A phenylalanine on a strand, flanked by an alanine and an aspartate, is the landmark of this site on a peptidyl-prolyl cis-trans isomerase from Arenimonas. The binder is a nanobody. All structures and binding outcomes here are computed by models, and none is an experimental measurement.

Target sequence: MRLRYLMLLSALVLSSPLSAATGLEPAARALPVAERLLPPDNLRLPPANAVRTASGLRYVVLQAGKGGRQPLPTDTVEIDYIGWDFQGRAFDSTLPRGAPSKFPLTGLIKGWQEGVPLMRTGDTFRFWIPGKLAYDGLPGGDTPKGNLVFDVTLHAVVQEP

Starting nanobody: QVQLVETGGGLVQPGGSLRLSCTASGFTLRIYINTWYRQAPGKQRELVAVISSGDGATNYTDSVRGRFTISRDNTKNMVYLQMNSLKPEDTAVYYCNVFGSKSWGQGTQVTVSS

A model of the two together, with the target as the first chain:
């Protein structure tokens, strides 16, 4: 249950027709050039211009969109992302799935629940998320503990009826 | 220190098959996104295949899609690359890694030639 949310809604995609019979599966979206996907040099120390929120979350804007909609905390969002531990090892990403994922914000780690609503559609942010806002204190051995870094691109805000 | 070892390379004729293996010691591959890269002579290293942690979703560069299959055996802590319908342009040194790691093994040479 919580692990399902922490794996960024793998359960929400489990019934998705995306994996089905088409051969157009998410893998049709080709892998990007590998150098663009390497962990940033600033994994351990955010740059001086990073915004720090009251919770200890820090972020920078890597790419601003065209000023689209900002999600509410109760919204479902469609995103691309990659997450690294402080050793630069990628532990989760939409890249292997070949398509963005849709997540209700209420099911995500605390750092995303705060951070993604700061974005507007089209934005790409880098977040430095303290472990207390990520997987620290949660059960399970298959999640990375400690401080994490994510690059997140917000493609769309999907408001549930 | 890097503790990933690539094996299974060799010389094969066009249209042939090879299976590469990646072994790991000292850490658990299933927690991370696992990758295969290749580097042909005089070219930059390129990402070839990726397999997600957890659900095992896979993706490939277009030049190998439908011919190569990445897989993982969590019990053996191993990652594989099954390469079918090999072409001369697949000739390269193949490397496995955890995505994002800057530490590389020796790789394994794949040569496709008649």

That phenylalanine is target F91, and the nearby target residues P96 and R97 lie in a helix. Nanobody positions are numbered sequentially along the chain. Substitutions are always in the nanobody, and each candidate is compared with the parent sequence, the best design so far.

## Candidate 1

What does N59T/G100N do? In CDR2, N59 hydrogen-bonds to the backbone of target R29 and L95 and rests against L31 and P96. In CDR3, G100 grazes target P39 and G88.

Prediction: The candidate ranks far lower and has no reliable pose. Shorter threonine may miss the hydrogen bonds, or position 100 may need glycine's flexibility.

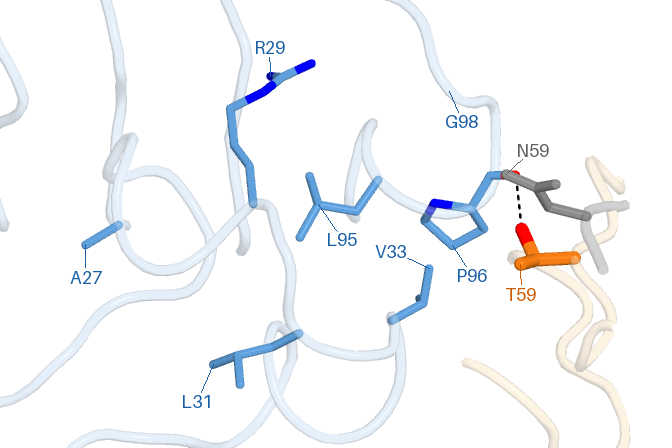
N59T near target R29, L31, L95 and P96, with the old side chain gray, the new one orange and target residues blue. Each close-up shows one of several predicted models, with close polar atoms joined by dashes; some don't hold up in repeat predictions, and the text doesn't count them.

## Candidate 2

How does F99N fare? This CDR3 phenylalanine lies against target L37, I82, A90 and L95, and its backbone hydrogen-bonds with that of A90.

Prediction: The ranking is essentially unchanged, and the parent stays. N99 gives up the packing and pairs with the backbone of target R89. New contacts from nanobody E46 and L47 to target V33, and from V50 to target L37, may compensate.

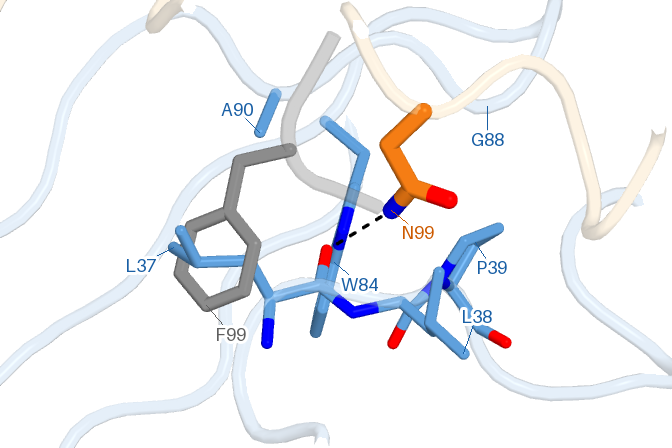
F99N near target L37, G88 and A90, with the old binder laid onto the new pose.

## Candidate 3

What follows from I33L in CDR1? I33 shares a backbone hydrogen bond with target A90 and packs along A90, F91, D92, S93 and P96.

Prediction: The candidate is predicted to bind more tightly and becomes the parent sequence. L33 keeps these contacts except S93. Leucine branches farther from the backbone and may fit more comfortably, though the contacts alone do not explain the gain.

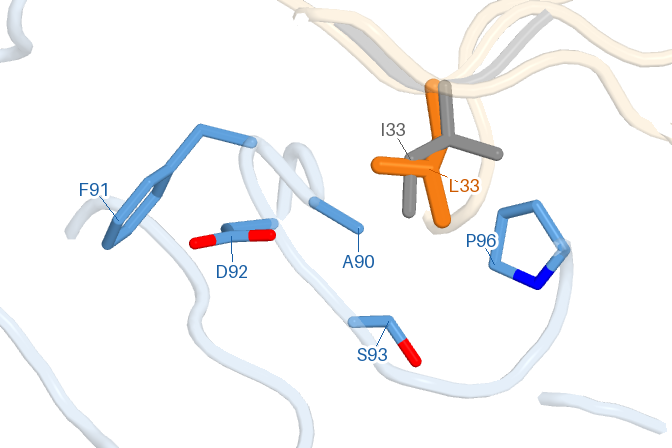
I33L beside target A90, F91, D92, S93 and P96.

## Candidate 4

What about F99L, which replaces the ring touching target L37, I82, A90 and L95 with a smaller hydrophobic group?

Prediction: The calculation shows no clear preference, so the parent stands. L99 retains L37, A90 and the backbone bond. Nanobody N59 and R65 gain hydrogen bonds while L33, S52 and A57 lose some packing. The aromatic ring appears dispensable.

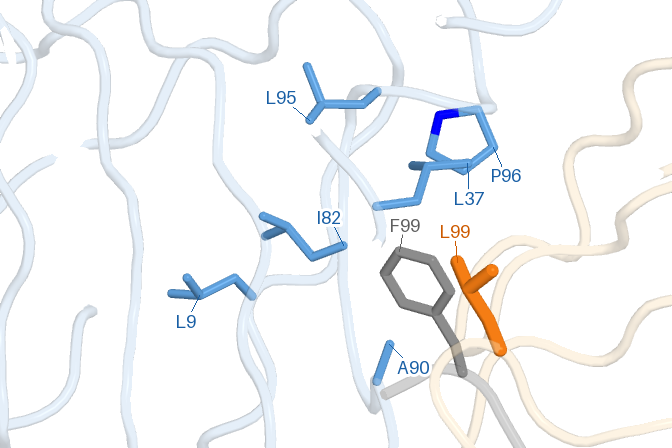
F99L among target L37, I82, A90 and L95.

## Candidate 5

How does N34M/F99L compare? N34, in CDR1, has no persistent target contact, while F99 again starts against target L37, I82, A90 and L95.

Prediction: The pair ranks higher and is carried forward alongside I33L. L99 touches L37 and A90, and M34 makes no lasting contact. Since F99L alone was neutral, the gain points to N34M, alone or in combination. Methionine might support the loop from within, but the interface offers no explanation.

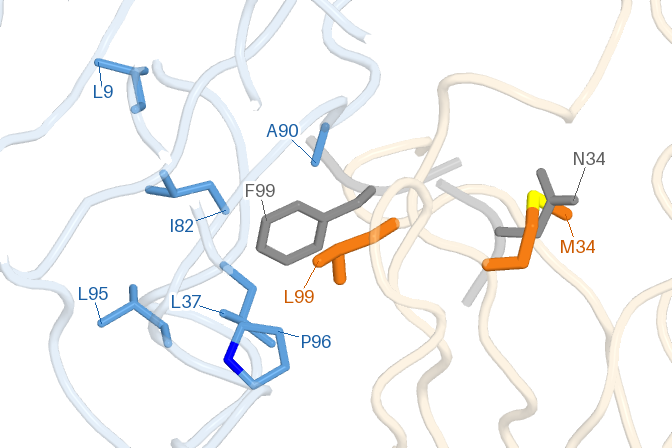
N34M/F99L, with target L37, I82, A90 and L95 drawn.

## Candidate 6

What is the effect of L33Y? In the parent, L33 meets target F91, D92 and P96 and bonds to the A90 backbone.

Prediction: The substitution is predicted to impair binding severely. Y33 adds packing on target L37 and A90 and a hydrogen bond to the S93 backbone, but the pose moves, and nanobody V50 and N59 stop packing against P96. The ring is probably too bulky, despite its extra contacts.

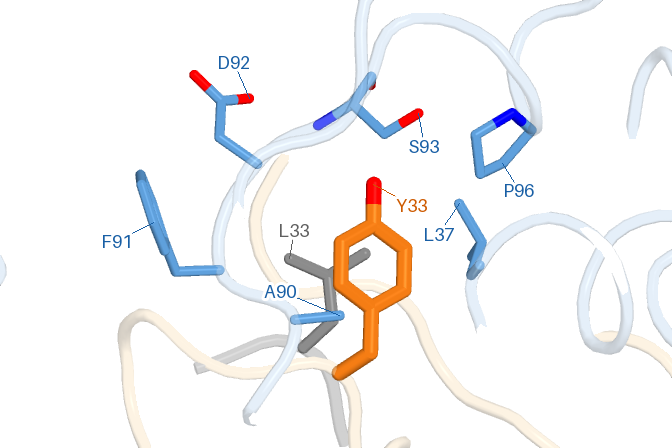
L33Y beside target L37, A90, F91, S93 and P96.

## Candidate 7

How does CDR1 respond to I31D/Y32F/L33F? I31 touches target D142 and P144, Y32 hydrogen-bonds to D85 and rests on R89 and F91, and L33 lies against F91, D92 and P96.

Prediction: It is strongly disfavored by the calculation, which finds no dependable pose. An acid near D142, the missing hydroxyl at 32 and a ring at 33 could each contribute.

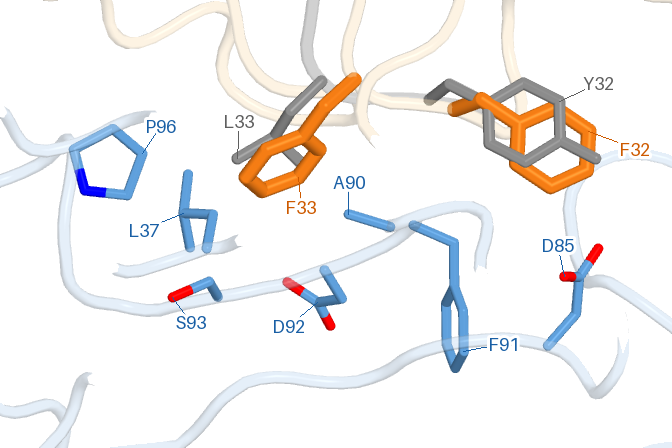
Y32F and L33F near target D85, A90, F91 and P96.

## Candidate 8

What does L29F change, at a CDR1 position with no stable target contact?

Prediction: The candidate ranks about level, and the parent is kept. F29 also has no lasting contact, and gains and losses elsewhere seem to cancel.

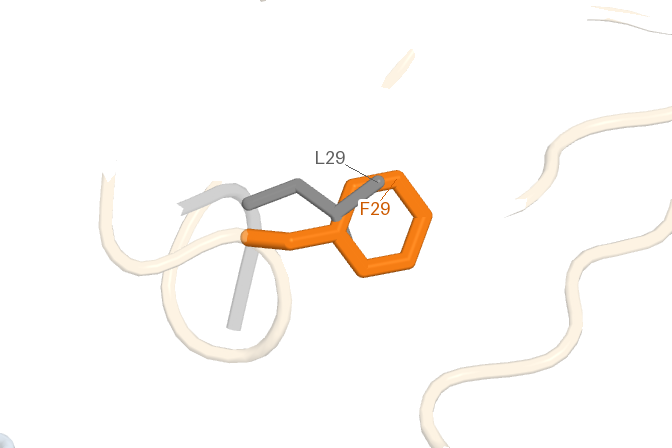
L29F, with no target residue close enough to draw.

## Candidate 9

What happens with Y32E? The tyrosine hydrogen-bonds to target D85 and lays its ring against R89 and F91.

Prediction: Binding is predicted to be much weaker, and no trustworthy pose emerges. Glutamate lacks the ring and would bring negative charge toward D85, which likely outweighs any attraction to R89.

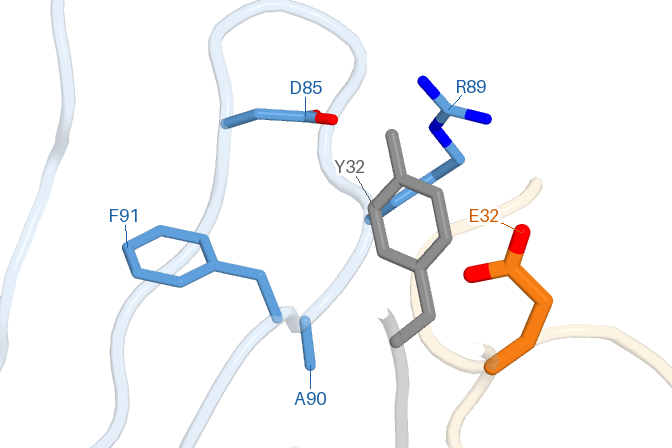
Y32E near target D85, R89 and F91.

## Candidate 10

Where does A57Y/N59D/G100D rank? A57, in CDR2, touches target R97. N59 bonds to the backbone of target R29 and P96 and contacts L31 and P96, while G100 brushes L37, L38, P39 and G88.

Prediction: It ranks far lower. Y57 reaches P96 and R97, but both aspartates only skim the target. The nanobody moves, L33 and V50 leave P96, and L99 loses its backbone bond to A90. Charge beside a largely nonpolar surface is one possible cause.

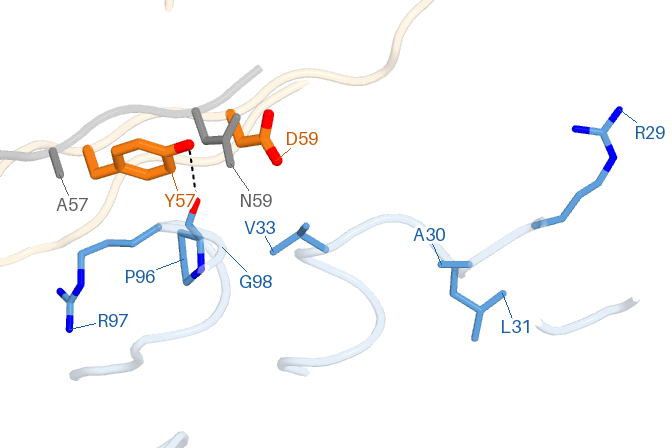
A57Y and N59D near target R29, L31, V33, P96 and R97.

## Candidate 11

What comes of I31G/L33I? I31 rests on target D142 and P144, and L33 on F91, D92 and P96.

Prediction: The ranking hardly moves, and the parent remains. G31 only grazes target F91 and D142, while I33 keeps the backbone bond and packs from A90 to S93. Nanobody R30 now leans on D142, perhaps covering for the lost side chain.

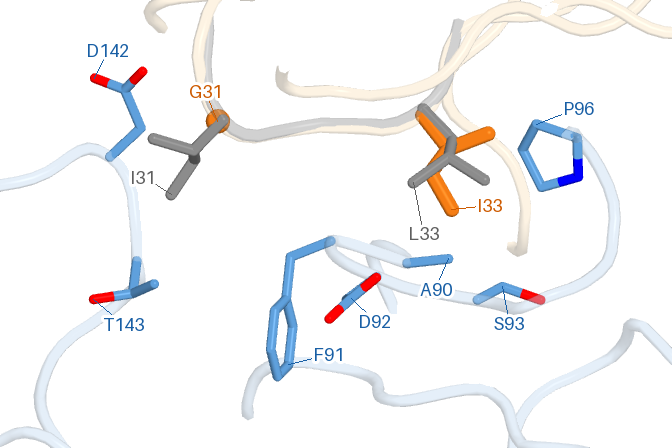
I31G/L33I near target A90, F91, S93 and D142.

## Candidate 12

How does L33I/V50W perform? L33 contacts target F91, D92 and P96, and V50, in CDR2, also touches P96.

Prediction: The calculation strongly disfavors the pair. W50 reaches target V33 and P96, but the pose changes, I33 packs only on A90 and D92, and nanobody N59 loses its packing. Isoleucine at 33 was tolerated in candidate 11, so crowding by tryptophan is the likelier cause.

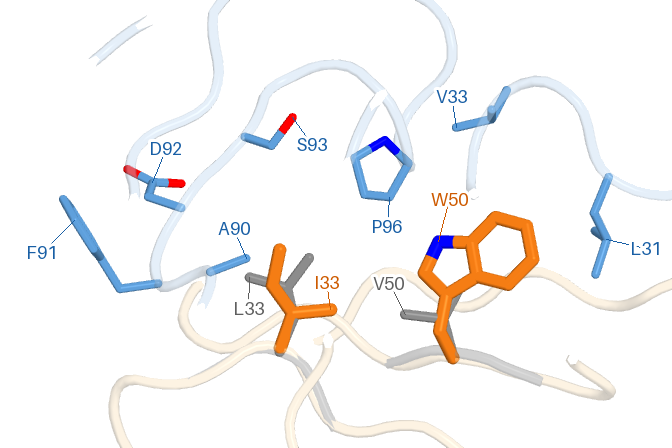
L33I/V50W near target V33, A90, D92 and P96, with the old binder laid onto the new pose.

## Candidate 13

What does N59E/L99W bring? N59 bonds to the backbone of target R29 and P96 and packs against L31 and P96. L99 sits on target L37 and A90.

Prediction: This candidate is predicted to bind far more weakly. W99 keeps leucine's contacts and adds P96, whereas E59 loses the hydrogen bonds and scarcely reaches P96. That loss may be responsible, though tryptophan's bulk cannot be excluded.

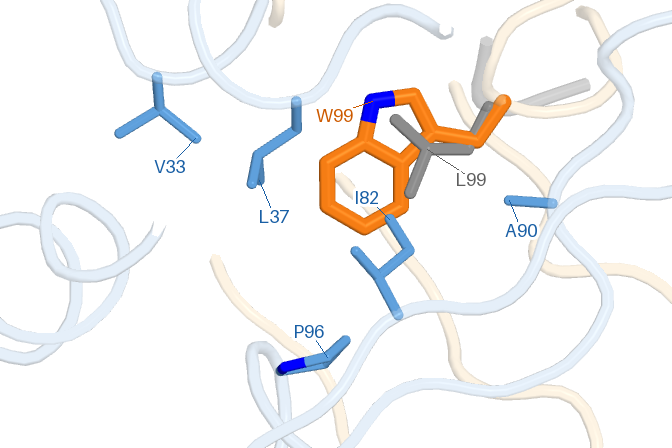
L99W near target L37, I82, A90 and P96.

## Candidate 14

How does Y32N/L99T/S101R compare? Y32 engages target D85, R89 and F91, L99 touches L37 and A90, and S101, in CDR3, grazes G88.

Prediction: It ranks much lower. T99 and R101 largely preserve the old contacts, but N32 trades all of tyrosine's for a hydrogen bond to the target A90 backbone. Together with Y32E, this suggests that the tyrosine matters.

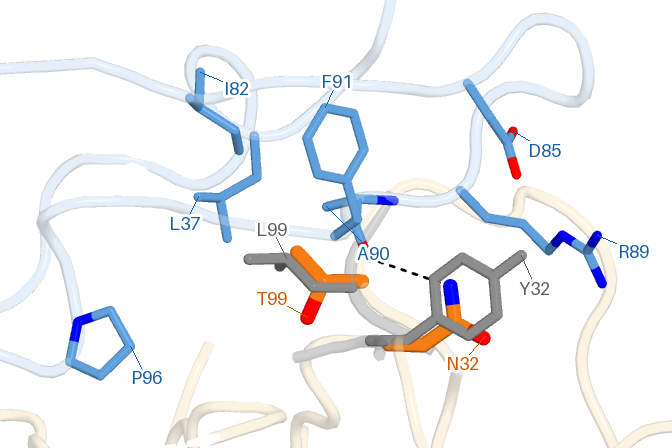
Y32N and L99T near target L37, D85, R89, A90 and F91.

## Candidate 15

What results from F27M/A57G/N59W? F27, in CDR1, brushes target R89, and A57 touches R97. N59 contacts target L31 and P96 and bonds to the R29 and P96 backbone.

Prediction: The combination is predicted to improve binding and becomes the parent sequence. In an altered pose, M27 packs against R89, G57 makes only glancing contact, and W59 covers target V33, A34 and P96. Nanobody Y32 gains a hydrogen bond to R89, while L33 leaves P96. Burying nonpolar surface may repay the lost bonds at 59, but no single substitution can be credited.

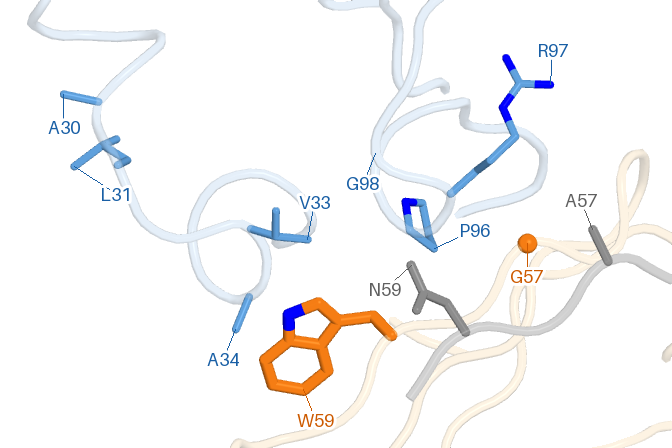
A57G and N59W near target V33, A34, P96 and R97.

## Candidate 16

What does D55Y/G100D do? D55, in CDR2, forms a salt bridge with target R97, and G100 lightly touches P39 and G88.

Prediction: The candidate ranks lower and is not kept. Y55 holds R97 through a backbone hydrogen bond instead, and D100 grazes target R89. As the pose adjusts, Y32 loses its bond to R89 and W59 leaves A34. The missing salt bridge, the replaced glycine or both may account for the drop.

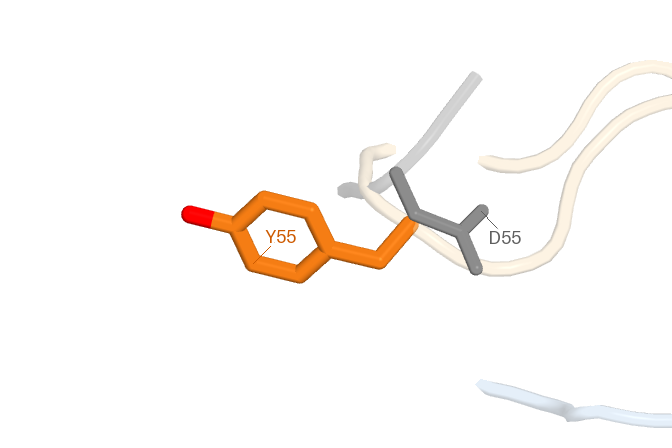
D55Y, with the old binder laid onto the new pose and no target residue close enough to draw.

## What the predictions favor

The best design is candidate 15, carrying F27M/I33L/N34M/A57G/N59W/F99L. It ranks far above the starting nanobody, with a confidently modelled interface.

Final nanobody: QVQLVETGGGLVQPGGSLRLSCTASGMTLRIYLMTWYRQAPGKQRELVAVISSGDGGTWYTDSVRGRFTISRDNTKNMVYLQMNSLKPEDTAVYYCNVLGSKSWGQGTQVTVSS

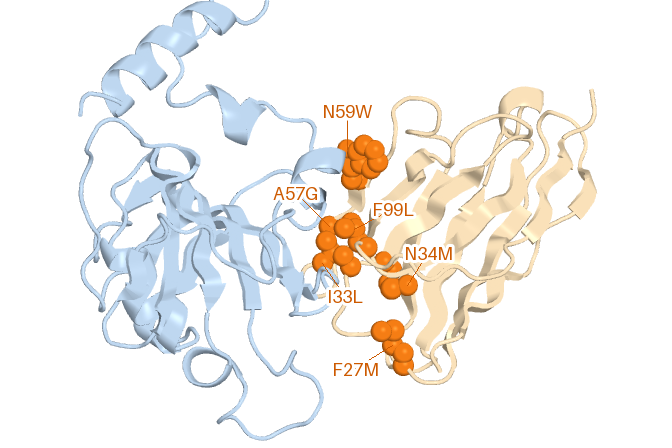
The final complex, with the target pale blue, the binder pale orange and side chains that differ from the start as orange spheres.

The predictions favor a binder anchored along target R89 to S93. Tyrosine at nanobody position 32 packs on R89 and F91 and hydrogen-bonds to D85 and R89. Position 33 suits a medium aliphatic side chain, preferably leucine, and position 99 accepts leucine or phenylalanine against target L37. Both positions bond to the target A90 backbone.

Target V33, A34 and P96 accommodate tryptophan at 59, accompanied here by valine at 50, glycine at 57 and methionines at 27 and 34. Complementary charges complete the interface, with nanobody R30 facing target D142 and nanobody D55 facing target R97.

The calculations argue against replacing Y32 or putting a ring at 33. Tryptophan at 50, acids at 59 and replacements of G100 also look worth avoiding, although these were tried only alongside other substitutions.